# Fitting a nanobody to a putative DNA glycosylase

The target is a putative 3-methyladenine DNA glycosylase from Sphingobacteriaceae, possibly a single domain of it.

Target sequence: MLDQLEHAKLPDGFYLREDVLLIARELLGKKLCTDVDGLFSSGIIVEVEAYMGPEDRGSHAYNNKRTNRNEVMYARGGVVYMYICYGIHDMLNIVTGAEGSSHAILIRALQPADGIPIMQSRRGITDLKKLCKGPGALAKAMGLVKLHNGISLQSDKIWIEENKDVSPENVVETARVGMNFEGIYKSIPWRFYIKGNPYISKK

Its binding site spans helices, strands and loops, and mixes hydrophobic side chains with charged and polar ones. The binder is a 116-residue nanobody, with three variable loops (CDR1 to CDR3) on a framework.

Starting nanobody: QLQLVESGGGLVQAGGSMRLSCAASGSIINSFMGWHRQAPGKQRELVAAIKDGKAYYDDSVKGRFTISRDNTKNTVYLQMNSLKVEDTAVYYCARFGYSFSLKKYWGQGTQVTVSS

Structure prediction before any mutation:
Amino acid sequence: MLDQLEHAKLPDGFYLREDVLLIARELLGKKLCTDVDGLFSSGIIVEVEAYMGPEDRGSHAYNNKRTNRNEVMYARGGVVYMYICYGIHDMLNIVTGAEGSSHAILIRALQPADGIPIMQSRRGITDLKKLCKGPGALAKAMGLVKLHNGISLQSDKIWIEENKDVSPENVVETARVGMNFEGIYKSIPWRFYIKGNPYISKK
Amino acid sequence: QLQLVESGGGLVQAGGSMRLSCAASGSIINSFMGWHRQAPGKQRELVAAIKDGKAYYDDSVKGRFTISRDNTKNTVYLQMNSLKVEDTAVYYCARFGYSFSLKKYWGQGTQVTVSS
């Protein structure tokens, strides 16, 4: 029977839970989906980072910073926060928690699933392991740009589906990438990835 | 809601030692737990954190402070040695993952005062 496993879109309540670290771990193994201009693509989430609002020196919301640029971080959870890094890379973040929390989860890598030819065309490469290896690469492969900032994950454009759970023993917890400052937030293990997965952006 | 109660603070001379305790009203197994401090006129800052026996420290306290936990008592400890006047602050225990802007995730704290 091909009843196409109703890959239930993760409900709004999934993102509204208060524990951003739990949400980040549970996103591993879920399927990120986009439908951009009628072109469907998907990838399995294999690497994420958690950012904990005003006390987290790694967060755009550190020290209660709130600007027009990062305003979406303060929205009620269940929306995307897109920003441009280094002037050229779109970066996909999932906003979580109650309105005002400023918690976010950066998606760092995907294993390509549906729509591989579409992703290859967007990226201009054929190598499956390189398509979605890194936050900028995966945003481009999935057709995501800053214009998508603030879109609901209950939409028909960007959403996340149930897929396979990843057991705790298969999750690596380690320091986040690119923390160019001193202190405990440089080393705190808020990057999570599937152990041994060849699609992660960095070991 | 999980309640956290800090205790063990007080007055101590520089160079001295003190142990803080944080009693939780429910299980903290598999939780990421931490100690924060807030000195007068300063922002609350994370000092130490622990999960599954692995500990993380701010550079200002490395080698002097030790975080530990007793899962059977649902209690987190902060052993503070070689205390400095700069360690004077109210110390708060917290469970990570939750918004710290909400009053319900912070207790009253415990005052530590280090005199020269």

Residues are numbered sequentially along each chain, not by an antibody scheme. Each variant is built on and compared with the incumbent, the best design so far. All structures and outcomes here come from prediction, not measurement.

## Phe32 to Val and Tyr98 to Thr

Problem: The binder's Phe32, in CDR1, rests against target Leu21, Ile188 and Pro189, while its Tyr98, in CDR3, meets target Glu18 and Asp19. How is predicted binding affected by swapping Phe32 to Val and Tyr98 to Thr?

Solution: Very negatively. The variant cannot be placed reliably on the target. Losing both rings may remove too much contact surface, but neither swap can be blamed alone.

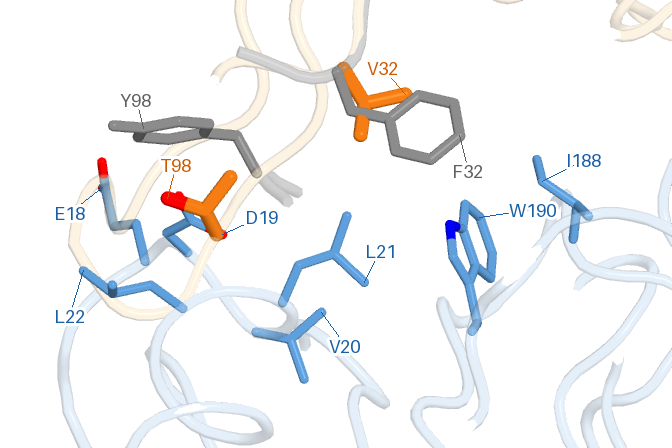
Phe32 to Val and Tyr98 to Thr are overlaid on the incumbent's pose, with old side chains gray, new ones orange, and target residues including Glu18, Leu21 and Ile188 blue. These views use one predicted model apiece and draw its polar contacts as dashes; a bond that most other predictions lack is treated as absent in the text.

## Gly97 to Ser

Problem: In CDR3, Gly97 forms a backbone-to-backbone hydrogen bond with target Val20. Is the Gly97 to Ser variant predicted to bind more strongly?

Solution: No, it is predicted to bind more weakly. No dependable binding arrangement emerges. Even a small side chain may disturb the close approach of the two backbones.

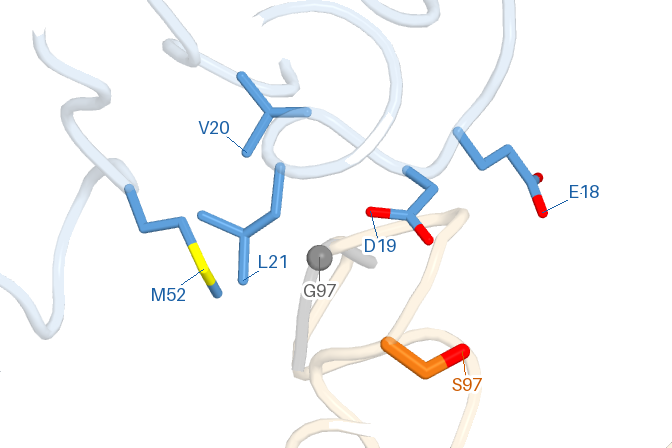
Gly97 to Ser is overlaid on the incumbent's pose near target Asp19, Val20 and Leu21.

## Phe32 to Met

Problem: The binder's Phe32 touches target Leu21, Ile188 and Pro189. Is Phe32 to Met a predicted upgrade over the incumbent?

Solution: Yes, it is an upgrade and becomes the incumbent. Met32 keeps target Ile188 and Pro189 and trades Leu21 for Trp190. A flexible hydrophobic chain may follow this surface better than a rigid ring.

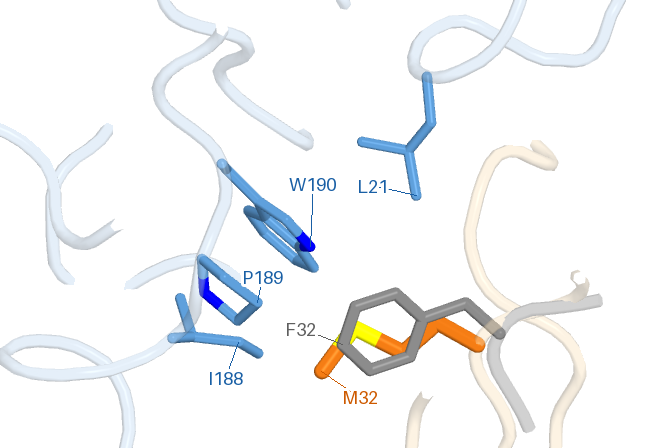
Phe32 to Met appears with target Leu21, Ile188, Pro189 and Trp190.

## Gly97 to Lys

Problem: The backbone of binder Gly97 now hydrogen-bonds to target His103 as well as Val20. How does Gly97 to Lys affect modelled binding?

Solution: Very negatively. The variant has no trustworthy position on the target. There is probably too little room for a long side chain where the backbones meet.

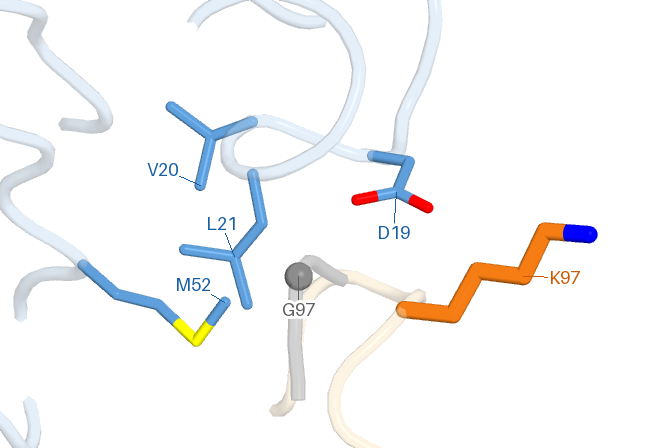
Gly97 to Lys appears with target Asp19, Val20, Leu21 and Met52.

## Phe96 to Leu

Problem: Phe96, in CDR3, lies against target Met52 and Trp190. Is the Phe96 to Leu variant predicted to bind more strongly?

Solution: Yes, it is, and the swap is kept. Leu96 retains only target Trp190, and binder Tyr56 loses its contact with target Ile188. These losses do not explain the gain, though a smaller, nonaromatic side chain may fit with less strain.

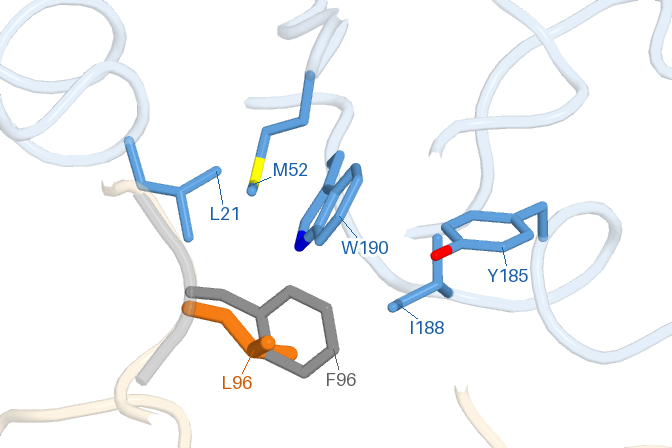
Phe96 to Leu is shown near target Met52, Tyr185 and Trp190.

## Ile29 to Ser

Problem: Ile29, in CDR1, makes no consistent contact with the target. Is Ile29 to Ser an upgrade for predicted binding?

Solution: No, it is a sideways move, and Ile29 stays. Serine does not engage the target either, which probably explains the indifference.

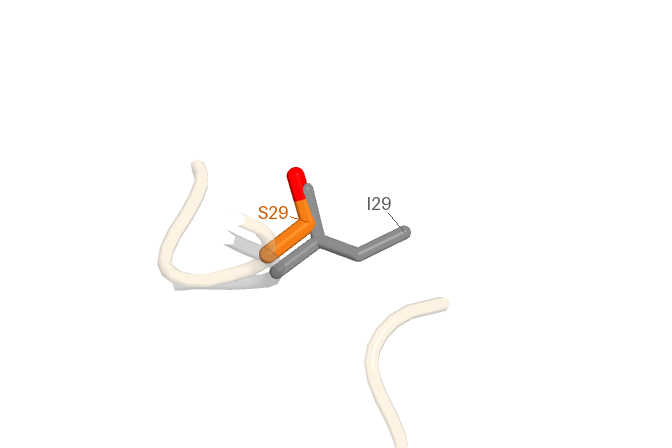
Ile29 to Ser is shown with no target residue near enough to draw.

## Ala49 to Tyr

Problem: Ala49, in CDR2, only grazes target Ile184 and Ile188. How is computed binding affected by Ala49 to Tyr?

Solution: Negatively, by a wide margin. Tyr49 presses against target Ile184, Ile188 and Pro189, but binder Tyr56 loses its hold on Ile184 and Pro189. The new ring seems to displace an existing one. A potentially repulsive pairing of binder Asp59 with target Glu182 also disappears, without rescuing the variant.

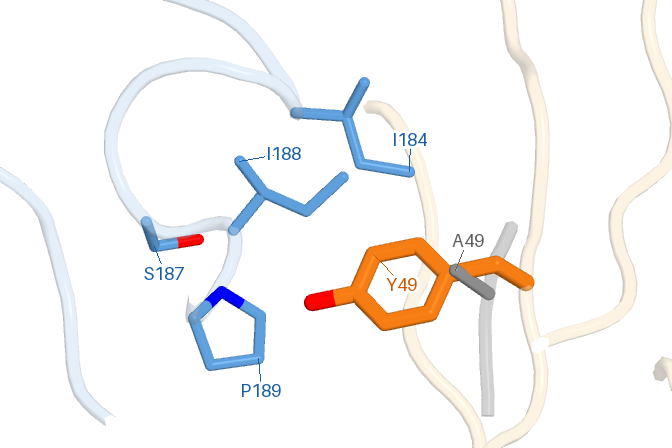
Ala49 to Tyr appears with target Ile184, Ser187, Ile188 and Pro189.

## Asp58 to Glu and Tyr105 to His

Problem: Asp58, in CDR2, brushes target Gly183 and Ile184, while Tyr105, in CDR3, leans on and hydrogen-bonds to target Glu18. Is the variant with Asp58 to Glu and Tyr105 to His predicted to bind more strongly?

Solution: Yes, it is, and both swaps carry forward. Glu58 rests on target Ile184 and hydrogen-bonds to its backbone, while His105 scarcely reaches target Glu18. The new bond may outweigh the lost one, but this variant cannot separate the two effects.

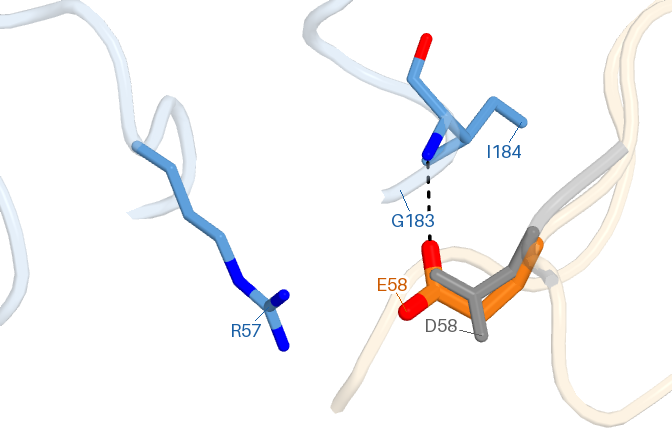
Asp58 to Glu appears with target Arg57, Gly183 and Ile184.

## Leu102 to Phe

Problem: Leu102, in CDR3, makes only glancing contact with target Glu18. Is Leu102 to Phe a predicted upgrade?

Solution: No, it is a sideways move and is not kept. Phe102 lies against target Glu18 and Asp19, while binder Tyr98 gains contact with target Leu21 and Glu173, hydrogen-bonding to the latter. The added contacts bring no clear benefit, perhaps because covering acidic groups with a nonpolar ring deprives them of water.

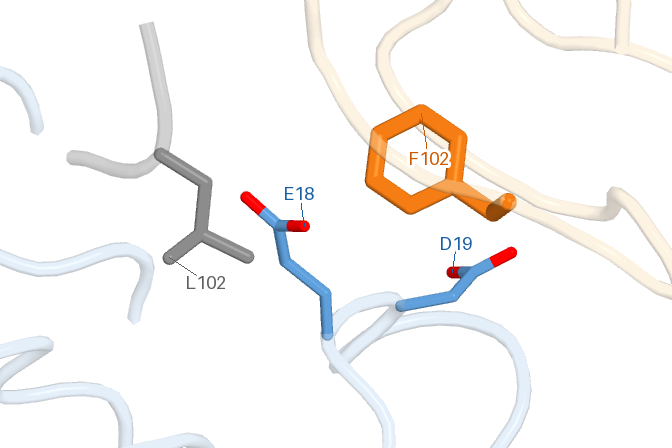
Leu102 to Phe appears beside target Glu18 and Asp19, with the incumbent overlaid on the variant's pose.

## Gly97 to Leu

Problem: Binder Gly97 still bonds to the backbone of target Val20. How does Gly97 to Leu affect predicted binding?

Solution: Very negatively. Leu97 touches target Asp19, but the Val20 bond is gone. The side chain probably holds the backbones apart.

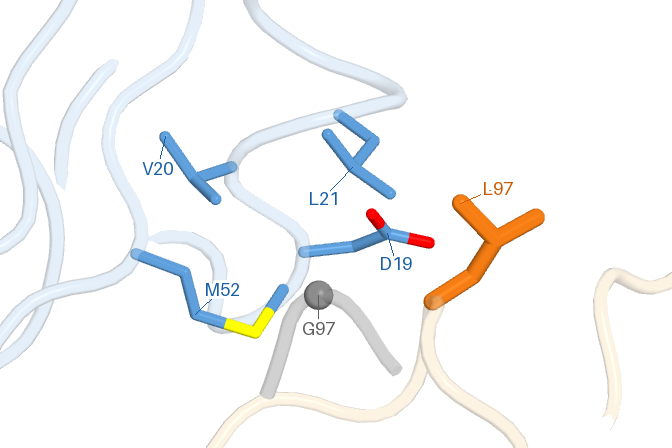
Gly97 to Leu is shown near target Asp19, Val20, Leu21 and Met52.

## Leu96 to Trp

Problem: Binder Leu96 sits against target Trp190. Is the Leu96 to Trp variant expected to bind more strongly?

Solution: No, it is expected to bind far more weakly. Trp96 reaches target Met52 and Tyr185 as well as Trp190. As with phenylalanine, a ring touches more here yet fares worse than leucine, which suggests crowding or a poor match in shape.

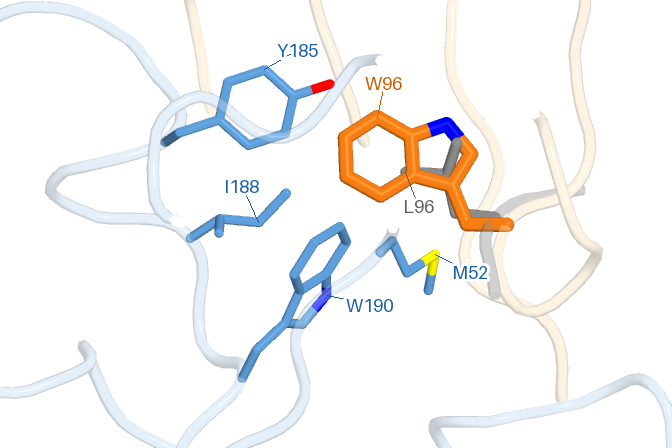
Leu96 to Trp appears with target Met52, Tyr185, Ile188 and Trp190.

## Gly97 to Pro

Problem: Binder Gly97 meets target Val20 through their backbone hydrogen bond. Is Gly97 to Pro an upgrade for modelled binding?

Solution: No, it is a downgrade. Pro97 contacts target Asp19, Val20, Leu21 and Met52, and binder Tyr98 gains target Met52 and Glu55, hydrogen-bonding to the latter. However, the Val20 bond is lost. Proline has no backbone NH and restricts the loop's shape, either of which could explain that loss.

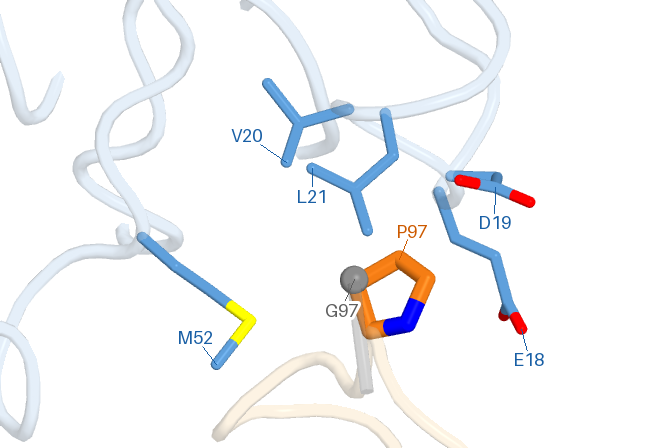
Gly97 to Pro is shown near target Asp19, Val20, Leu21 and Met52.

## Tyr56 to Phe and Ser99 to Leu

Problem: Tyr56, in CDR2, covers target Ile184, Ser187, Ile188 and Pro189, while Ser99, in CDR3, skims target Glu18, Ser101 and His103. How is predicted binding affected by Tyr56 to Phe with Ser99 to Leu?

Solution: Negatively. Phe56 keeps the same partners, and Leu99 settles against target Glu18 and Ser101. The cost could come from losing tyrosine's hydroxyl or from placing leucine among polar groups, and the contacts do not say which.

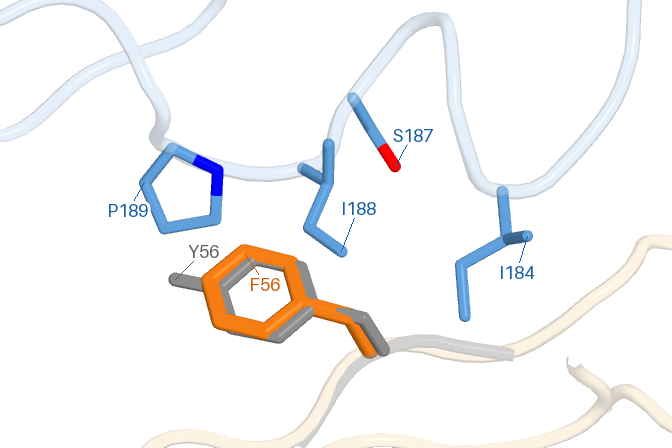
Tyr56 to Phe appears with target Ile184, Ser187, Ile188 and Pro189.

## Leu102 to Asn

Problem: Binder Leu102 only just reaches target Glu18. Is the Leu102 to Asn variant predicted to bind more strongly?

Solution: Yes, it is, and it becomes the incumbent. Asn102 hydrogen-bonds to target Glu18. Its amide can donate a bond to the carboxylate, which leucine and phenylalanine side chains cannot, and that likely explains the gain.

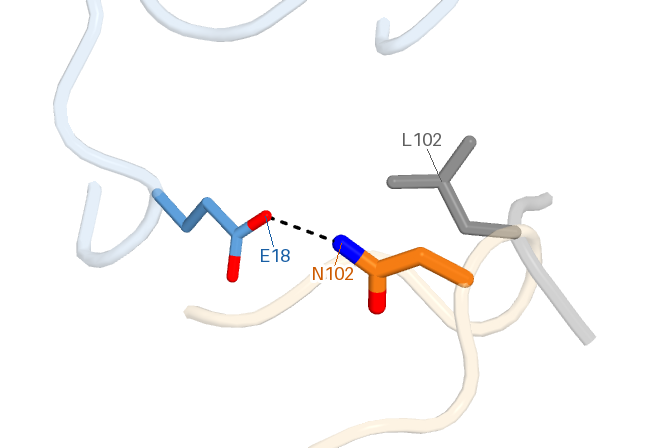
Leu102 to Asn is shown beside target Glu18.

## Glu58 to Asp

Problem: Binder Glu58 rests on target Ile184 and bonds to its backbone. Is Glu58 to Asp, which restores the starting residue, a predicted upgrade?

Solution: No, it is a sideways move, and Glu58 stays. Asp58 now makes the same contacts, so glutamate's extra length seems unnecessary here. This hints that Tyr105 to His mattered in the earlier pair, though the design has since changed.

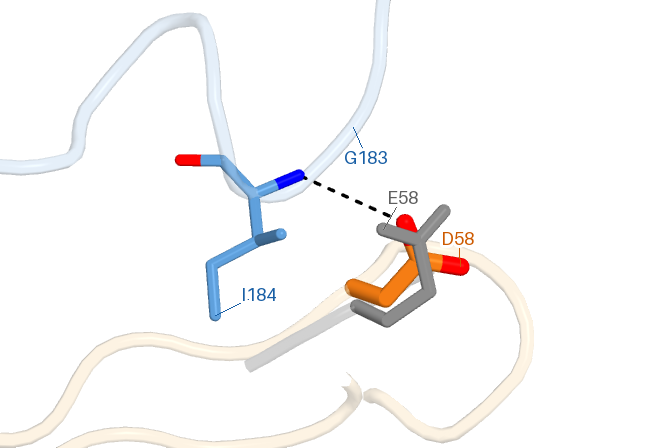
Glu58 to Asp appears with target Gly183 and Ile184.

## Leu96 to His

Problem: Binder Leu96 remains against target Trp190. How does Leu96 to His affect computed binding?

Solution: Negatively. His96 still touches Trp190, but in the framework Gln43 stops resting on target Asn63, and Arg44 loses its salt bridge to target Glu55. A polar ring may fit this hydrophobic spot poorly and shift the binder.

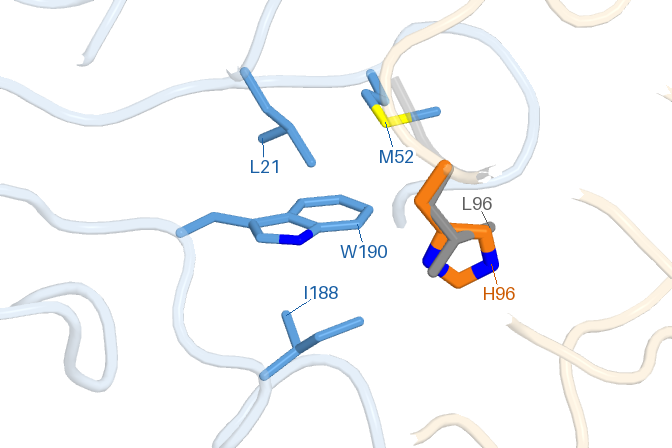
Leu96 to His appears with target Leu21, Met52, Ile188 and Trp190.

## The resulting design

The best design overall combines Phe32 to Met, Asp58 to Glu, Phe96 to Leu, Leu102 to Asn and Tyr105 to His. It is predicted to bind far better than the starting nanobody, and its interface is modelled with confidence.

Final nanobody: QLQLVESGGGLVQAGGSMRLSCAASGSIINSMMGWHRQAPGKQRELVAAIKDGKAYYEDSVKGRFTISRDNTKNTVYLQMNSLKVEDTAVYYCARLGYSFSNKKHWGQGTQVTVSS

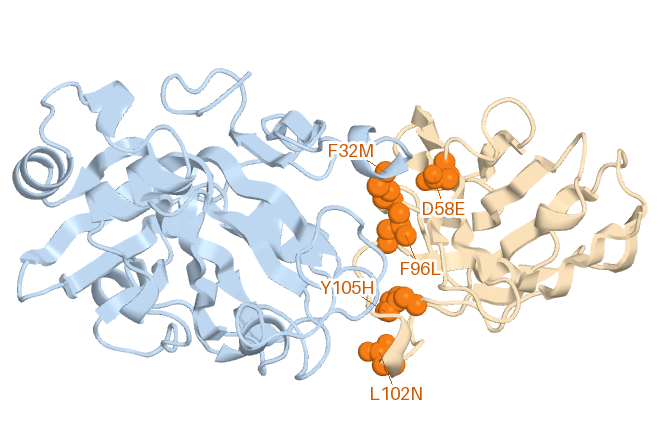
The whole final complex shows the target in pale blue and the binder in pale orange, with side chains that differ from the start as orange spheres.

## What does this target want from a binder?

The predictions favor well-fitted hydrophobic contact along the target's stretch from Ile184 to Trp190. The binder supplies it through Leu46, the ring of Tyr56, a flexible Met32 and an aliphatic Leu96. Either acidic residue serves at binder position 58, bonding to the backbone of target Ile184.

In CDR3, they favor glycine at 97 for the backbone bond to target Val20, and a hydrogen-bond donor such as asparagine at 102, facing target Glu18. Binder Tyr98 lies against target Glu18 and Asp19. Salt bridges from binder Arg44 and Lys51 to target Glu55 and Glu173, respectively, also support the modelled interface, though neither binder residue is tested by a swap.

The predictions argue against replacing binder Gly97, putting an aromatic ring at 96, or adding a bulky residue at 49. Extra contacts alone are a poor guide, especially when they displace an existing contact or cost a backbone hydrogen bond.